Antibody variants against dynein light chain roadblock

A loop aspartate, contacted by both antibody chains, marked the binding site on the target, dynein light chain roadblock from Fornicata. All structures and outcomes described here were computed, and none was tested in the laboratory.

Target sequence: MNDVEATIKRISTHPGVQGLLVLMDDGTVIRSTFDDEMTARYVKLVSSYTVLSRSAIRDIDPTNELNYVRIRSDKREIICIPEGKYFIIAVTSMDAEFKP

Starting antibody Fv: VH: QVQLVESGGGVVRPGRSLRLSCAASGFRFDYSQMNWVRQAPGKGLEWVAYINQEGLVKYYRDSVKGRFTISRDDSKNTLYLQMNSLRTEDTAVYYCARLDPPFYYNGKRTPYSGVWGLGTTVTVSS VL: DIVMTQSPLSLSVTPGEPASISCRSSQSVVFDEDLTFLDWYLQKPGHSPQLLIYLASNRASGVPDRFSGSGSGTEYTLKISRVEAEDVGVYYCMQSLEHPETFGQGTKLEIK

Binder residues carry H: for the heavy chain or L: for the light chain, and target residues have no prefix. Numbering is sequential along each chain rather than by an antibody scheme.

That aspartate, Asp26, initially met CDR-H2 and CDR-L3. CDR-H3 ran along the stretch from Thr28 to Asp35, while CDR-L1 covered Ile30 and formed salt bridges with Arg31. Each variant was built on, and compared with, the best design so far, called the reference.

1. H:Gln33 to Arg, together with H:Glu54 to Gln, was predicted to destabilize the complex. In the reference, H:Gln33 hydrogen-bonded to Thr28, while H:Glu54 only grazed Lys44 and Ser47. The variant could not be placed reliably on the target. Arginine may have been too long for the space beside Thr28, but the two effects could not be separated, and neither substitution was kept.

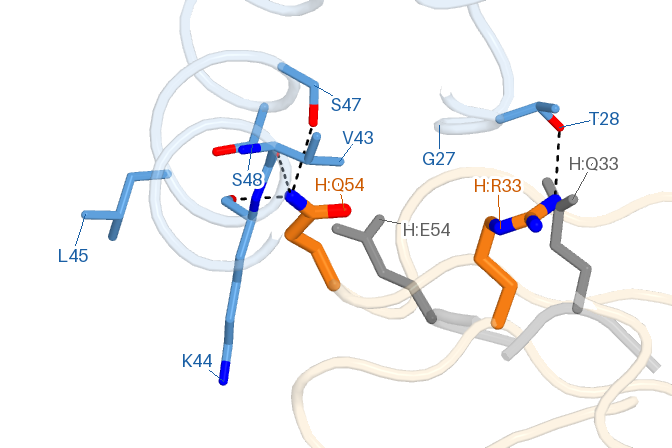
H:Gln33 to Arg and H:Glu54 to Gln, with old side chains in gray, new ones in orange, and target residues including Thr28, Lys44 and Ser47 in blue. Each close-up shows one of several predicted models, with close polar atoms joined by dashes; the discussion ignores those that don't recur across predictions.

2. Combining H:Asn52 to Tyr with L:His99 to Lys was expected to give a weaker binder. The asparagine had hydrogen-bonded to the Asp26 backbone, and the histidine to Asp26 and Thr28. No dependable binding mode emerged, and the pair was dropped. Lysine complemented the aspartate's charge, but either replacement may have spoiled the hydrogen-bond geometry.

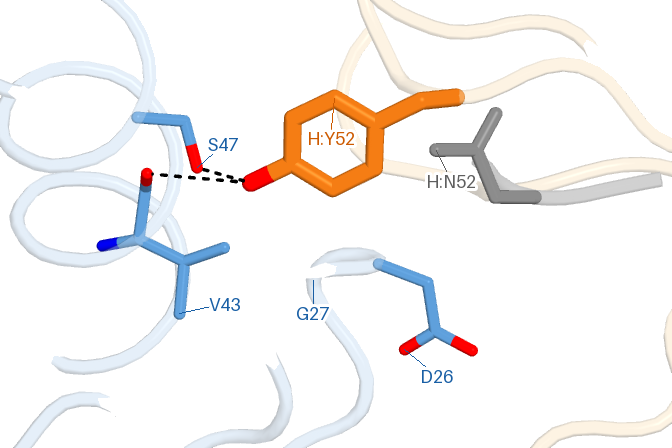
H:Asn52 to Tyr, shown with Asp26, Gly27, Val43 and Ser47.

3. L:Phe31 to His and L:Glu98 to Asn were together predicted to destabilize the complex greatly. The phenylalanine had rested on a hydrophobic patch of Val4, Ile8, Ile30 and Tyr86, and the glutamate had formed a salt bridge with Lys85. The new contacts were uncertain, but a smaller, polar ring and a missing charge were both plausible costs. The reference stood.

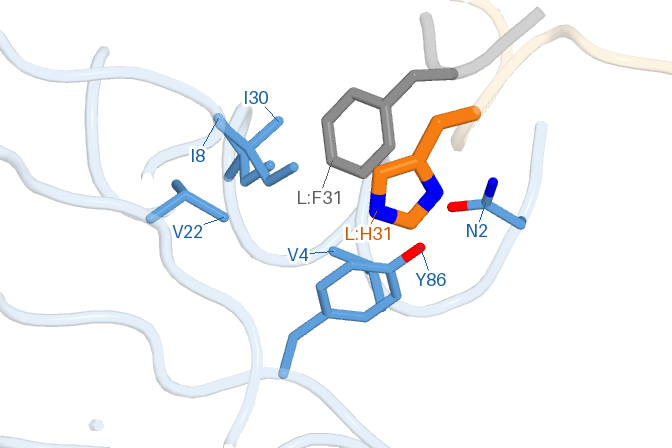
L:Phe31 to His near Val4, Ile8, Ile30 and Tyr86, with the variant overlaid on the reference pose.

4. H:Val57 to Arg made for a weaker predicted binder and was set aside. Valine had lain against Asp26, so arginine might have supplied a salt bridge, yet the variant had no trustworthy pose to explain the result. An opposite charge nearby was not enough.

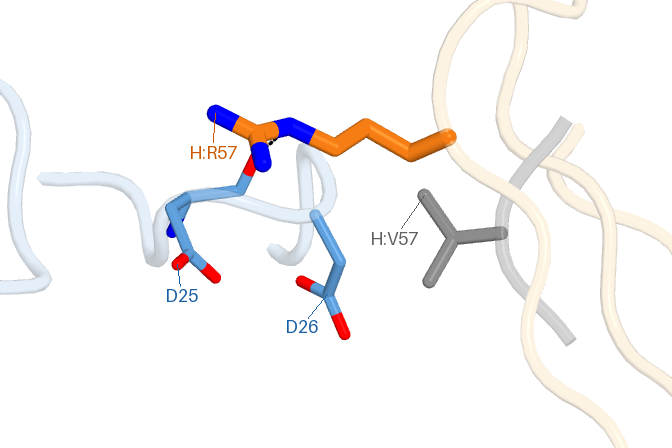
H:Val57 to Arg beside Asp25 and Asp26.

5. H:Phe103 to Tyr, with H:Ser113 to Lys, was predicted to stabilize the complex. The ring kept its contacts with Val29, Ile30 and Ser32, left Arg31, and gained a hydrogen bond to Asp36. Lysine formed a salt bridge with the same aspartate, where serine had made no lasting contact. Engaging this carboxylate probably helped, although neither CDR-H3 substitution was tested alone and contacts also shifted elsewhere, with H:Glu54 settling against Lys44 and Ser47. This variant became the reference.

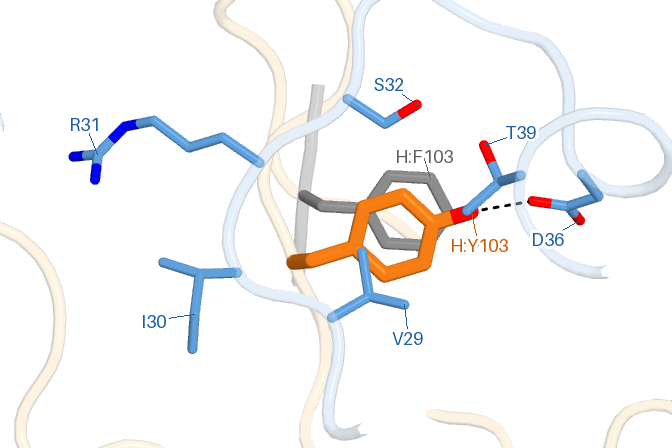
H:Phe103 to Tyr with Val29, Ile30, Ser32 and Asp36.

6. With H:Gln33 to Tyr, weaker binding was expected. The ring lay against Gly27 and Thr28 and traded the hydrogen bond to Thr28 for one to the Gly27 backbone. Meanwhile, H:Gln53 lost its own bond to that backbone, suggesting that the bulky newcomer competed with a neighbor. Glutamine stayed.

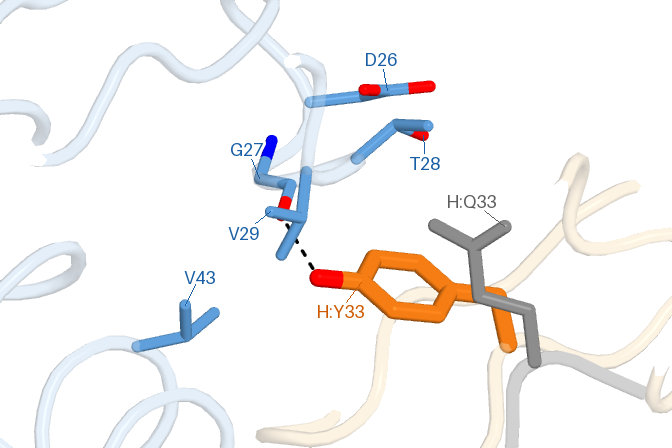
H:Gln33 to Tyr near Asp26, Gly27 and Thr28.

7. H:Asn106 to Pro plus L:His99 to Tyr was predicted to destabilize the complex. Proline, which lacks a backbone NH, did not retain the asparagine's backbone hydrogen bond with Ser32. The antibody sat differently, with L:Tyr99 against Glu5, Ala6 and Lys9, whereas the histidine had hydrogen-bonded to Asp26. Either loss could have prompted the move, and both substitutions were discarded.

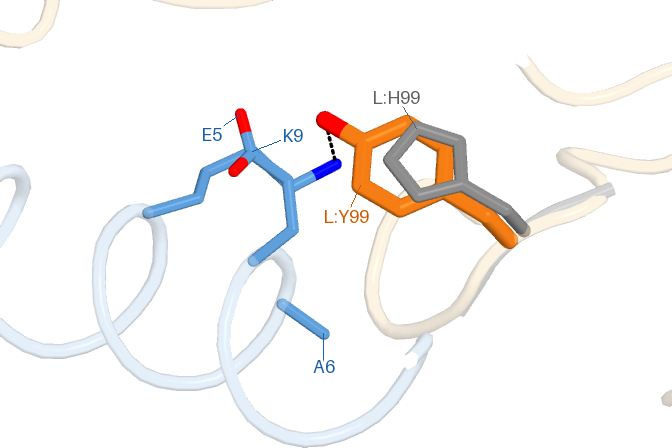
L:His99 to Tyr near Glu5, Ala6 and Lys9, with the reference binder overlaid on the new pose.

8. The H:Gln53 to Tyr variant was expected to be a weaker binder and was not kept. Tyrosine preserved the hydrogen bond to the Gly27 backbone and added packing against Gly27 and Val43. Elsewhere, H:Asp30 gained a salt bridge with Lys44, while L:Asp32 approached the similarly charged Glu5. These mostly favorable-looking changes did not account for the outcome.

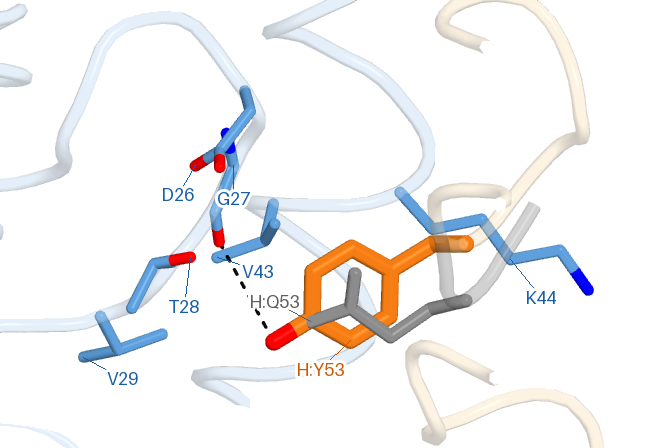
H:Gln53 to Tyr with Gly27, Val43 and Lys44.

9. For H:Tyr103 to Gln, a large destabilization was predicted. Tyrosine had covered Val29, Ile30 and Ser32 while bonding to Asp36, and without it the binding mode was unresolved. Glutamine can also donate hydrogen bonds, so the missing aromatic surface was the likelier cause. Tyrosine was retained.

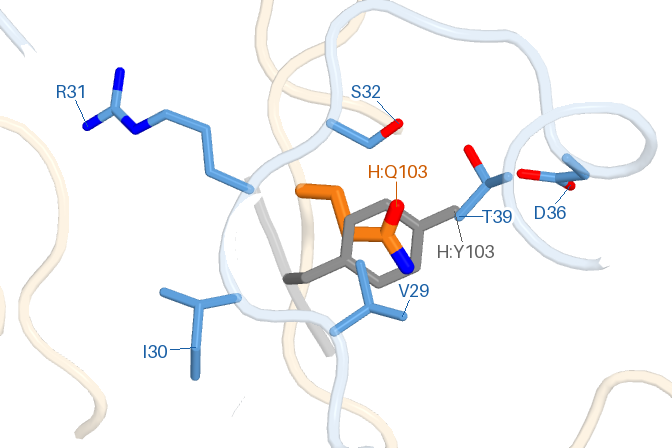
H:Tyr103 to Gln among Val29, Ile30, Ser32 and Asp36.

10. H:Gln33 to Leu left the predicted stability essentially unchanged. Leucine fitted against Gly27 and Thr28 without the hydrogen bond to Thr28. H:Asp30 gained a salt bridge with Lys44, and H:Glu54 lost its bond to Ser47. Alongside the arginine and tyrosine variants, this suggested that moderate size mattered more here than polarity. The reference kept glutamine.

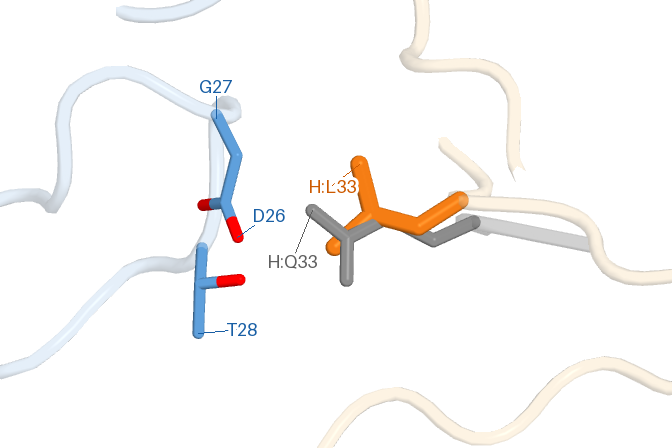
H:Gln33 to Leu beside Asp26, Gly27 and Thr28.

11. H:Glu54 to Asn was expected to yield a stronger binder. Glutamate had leaned on Lys44 and hydrogen-bonded to Ser47. Asparagine instead bonded to the Lys44 backbone, and a backbone hydrogen bond also appeared between H:Asp30 and Lys44. A short amide, able to donate as well as accept, apparently suited this helix better than a carboxylate, despite the nearby lysine. The substitution was carried forward.

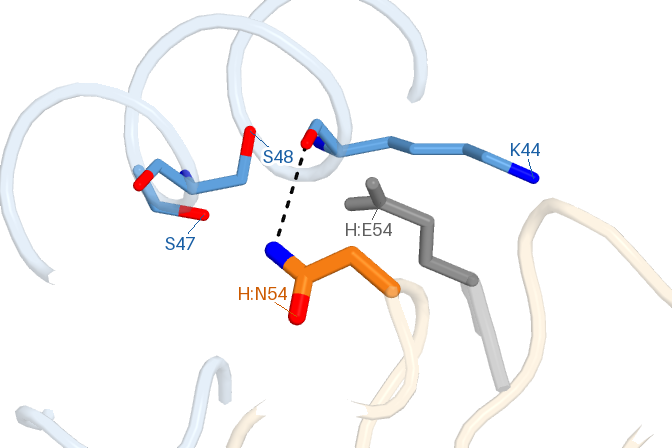
H:Glu54 to Asn with Lys44, Ser47 and Ser48.

12. H:Tyr103 to Lys was predicted to destabilize the complex. Tyrosine had touched Val29, Ile30, Ser32, Asp36 and Thr39, but lysine reached only Val29. It formed no salt bridge with Asp36, and H:Lys113 lost the one it had. As with glutamine, a flexible chain seemed a poor replacement for a ring, and the reference stood.

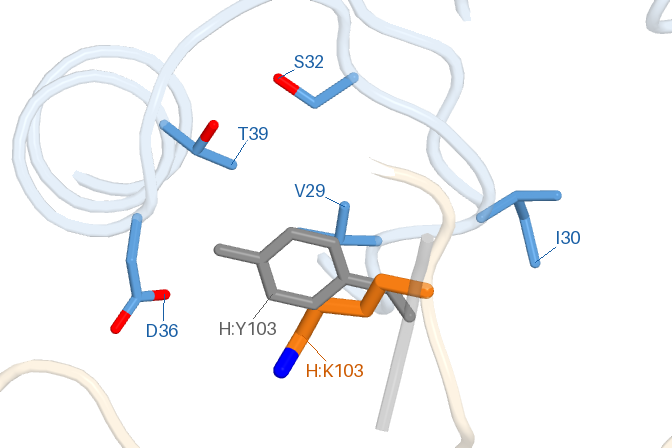
H:Tyr103 to Lys near Val29, Ser32, Asp36 and Thr39.

13. Changing H:Tyr50 to Leu was predicted to stabilize the complex. Leucine stayed against Asp26 but gave up the hydrogen bond to its backbone. H:Asn52 now packed against Asp26, and H:Gln53 against Val43 and Lys44, although L:Leu35 slipped off Ile30. The smaller side chain may have let CDR-H2 sit more snugly. This variant became the reference.

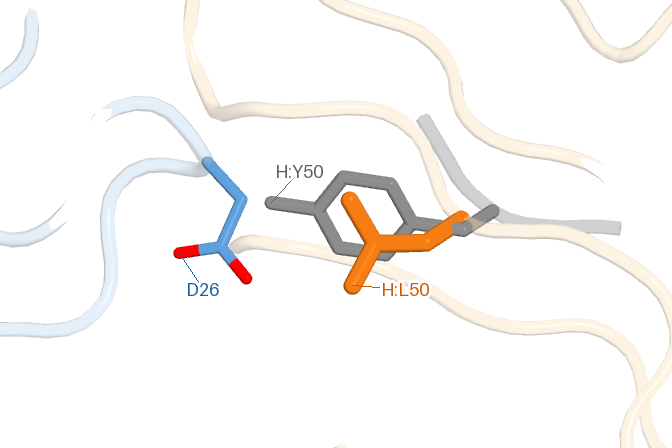
H:Tyr50 to Leu next to Asp26.

14. H:Tyr103 to Trp, with H:Tyr105 to Phe, was expected to bind about as well as the reference. Tryptophan covered Val29, Ser32, Asp36 and Thr39 without hydrogen-bonding to Asp36. The ring at H:105 moved from Thr33, Phe34 and Asp35 to Arg31, Ser32 and Thr33, and H:Tyr104 lost its backbone bond with Ser32. New packing perhaps offset the lost hydrogen bonds. Neither substitution was adopted.

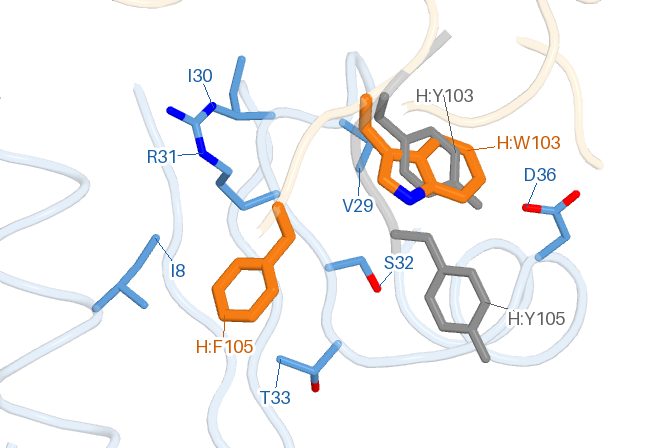
H:Tyr103 to Trp and H:Tyr105 to Phe with Val29, Arg31, Ser32, Thr33 and Asp36.

15. H:Gln53 to Glu was expected to weaken binding. Glutamate kept the packing against Gly27, Val43 and Lys44 and gained a backbone hydrogen bond with Lys44, but lost the bond to Gly27, probably because its side chain lacked a donor. Tyrosine had kept that bond and also fared worse, so glutamine's shape may have mattered too. The reference was unchanged.

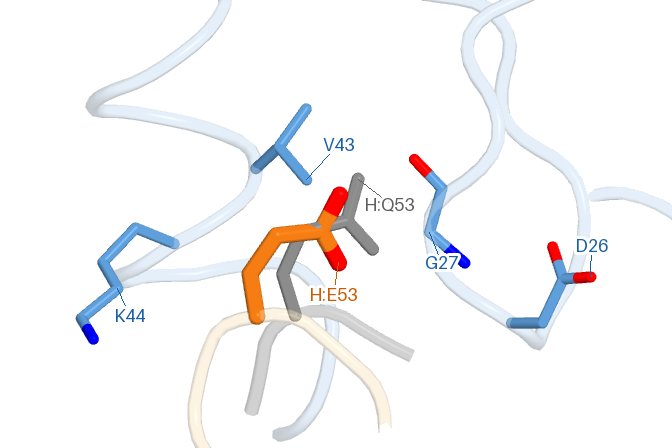
H:Gln53 to Glu with Asp26, Gly27, Val43 and Lys44.

The best design overall was variant 13, carrying H:Tyr50 to Leu, H:Glu54 to Asn, H:Phe103 to Tyr and H:Ser113 to Lys. It was expected to be a far stronger binder than the start, and its interface was modelled with confidence.

Final sequence: VH: QVQLVESGGGVVRPGRSLRLSCAASGFRFDYSQMNWVRQAPGKGLEWVALINQNGLVKYYRDSVKGRFTISRDDSKNTLYLQMNSLRTEDTAVYYCARLDPPYYYNGKRTPYKGVWGLGTTVTVSS VL: DIVMTQSPLSLSVTPGEPASISCRSSQSVVFDEDLTFLDWYLQKPGHSPQLLIYLASNRASGVPDRFSGSGSGTEYTLKISRVEAEDVGVYYCMQSLEHPETFGQGTKLEIK

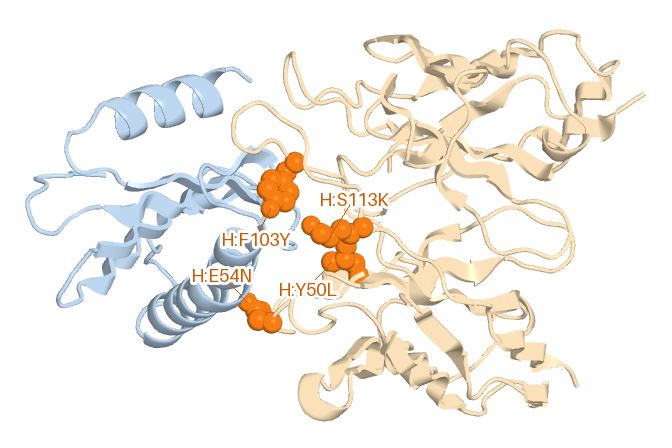
The final complex, with the target in pale blue, the binder in pale orange, and side chains that differ from the start as orange spheres.

Against this target, the predictions favored an aromatic ring at H:103 over Val29 and Ser32, with tyrosine there and lysine at H:113 jointly engaging Asp36. Around the Asp26 loop and the adjacent helix, they preferred neutral side chains of modest size: glutamine or leucine at H:33, leucine at H:50, glutamine at H:53 and asparagine at H:54. Paired substitutions gave less direct support for keeping L:Phe31 on the Ile30 patch and H:Asn52 and L:His99 at Asp26. The CDR-L1 salt bridges to Arg31 persisted but were never varied. The predictions argued against flexible polar chains at H:103, tyrosine at H:33 or H:53, and charges that merely looked complementary, such as arginine at H:57 or glutamate at H:53.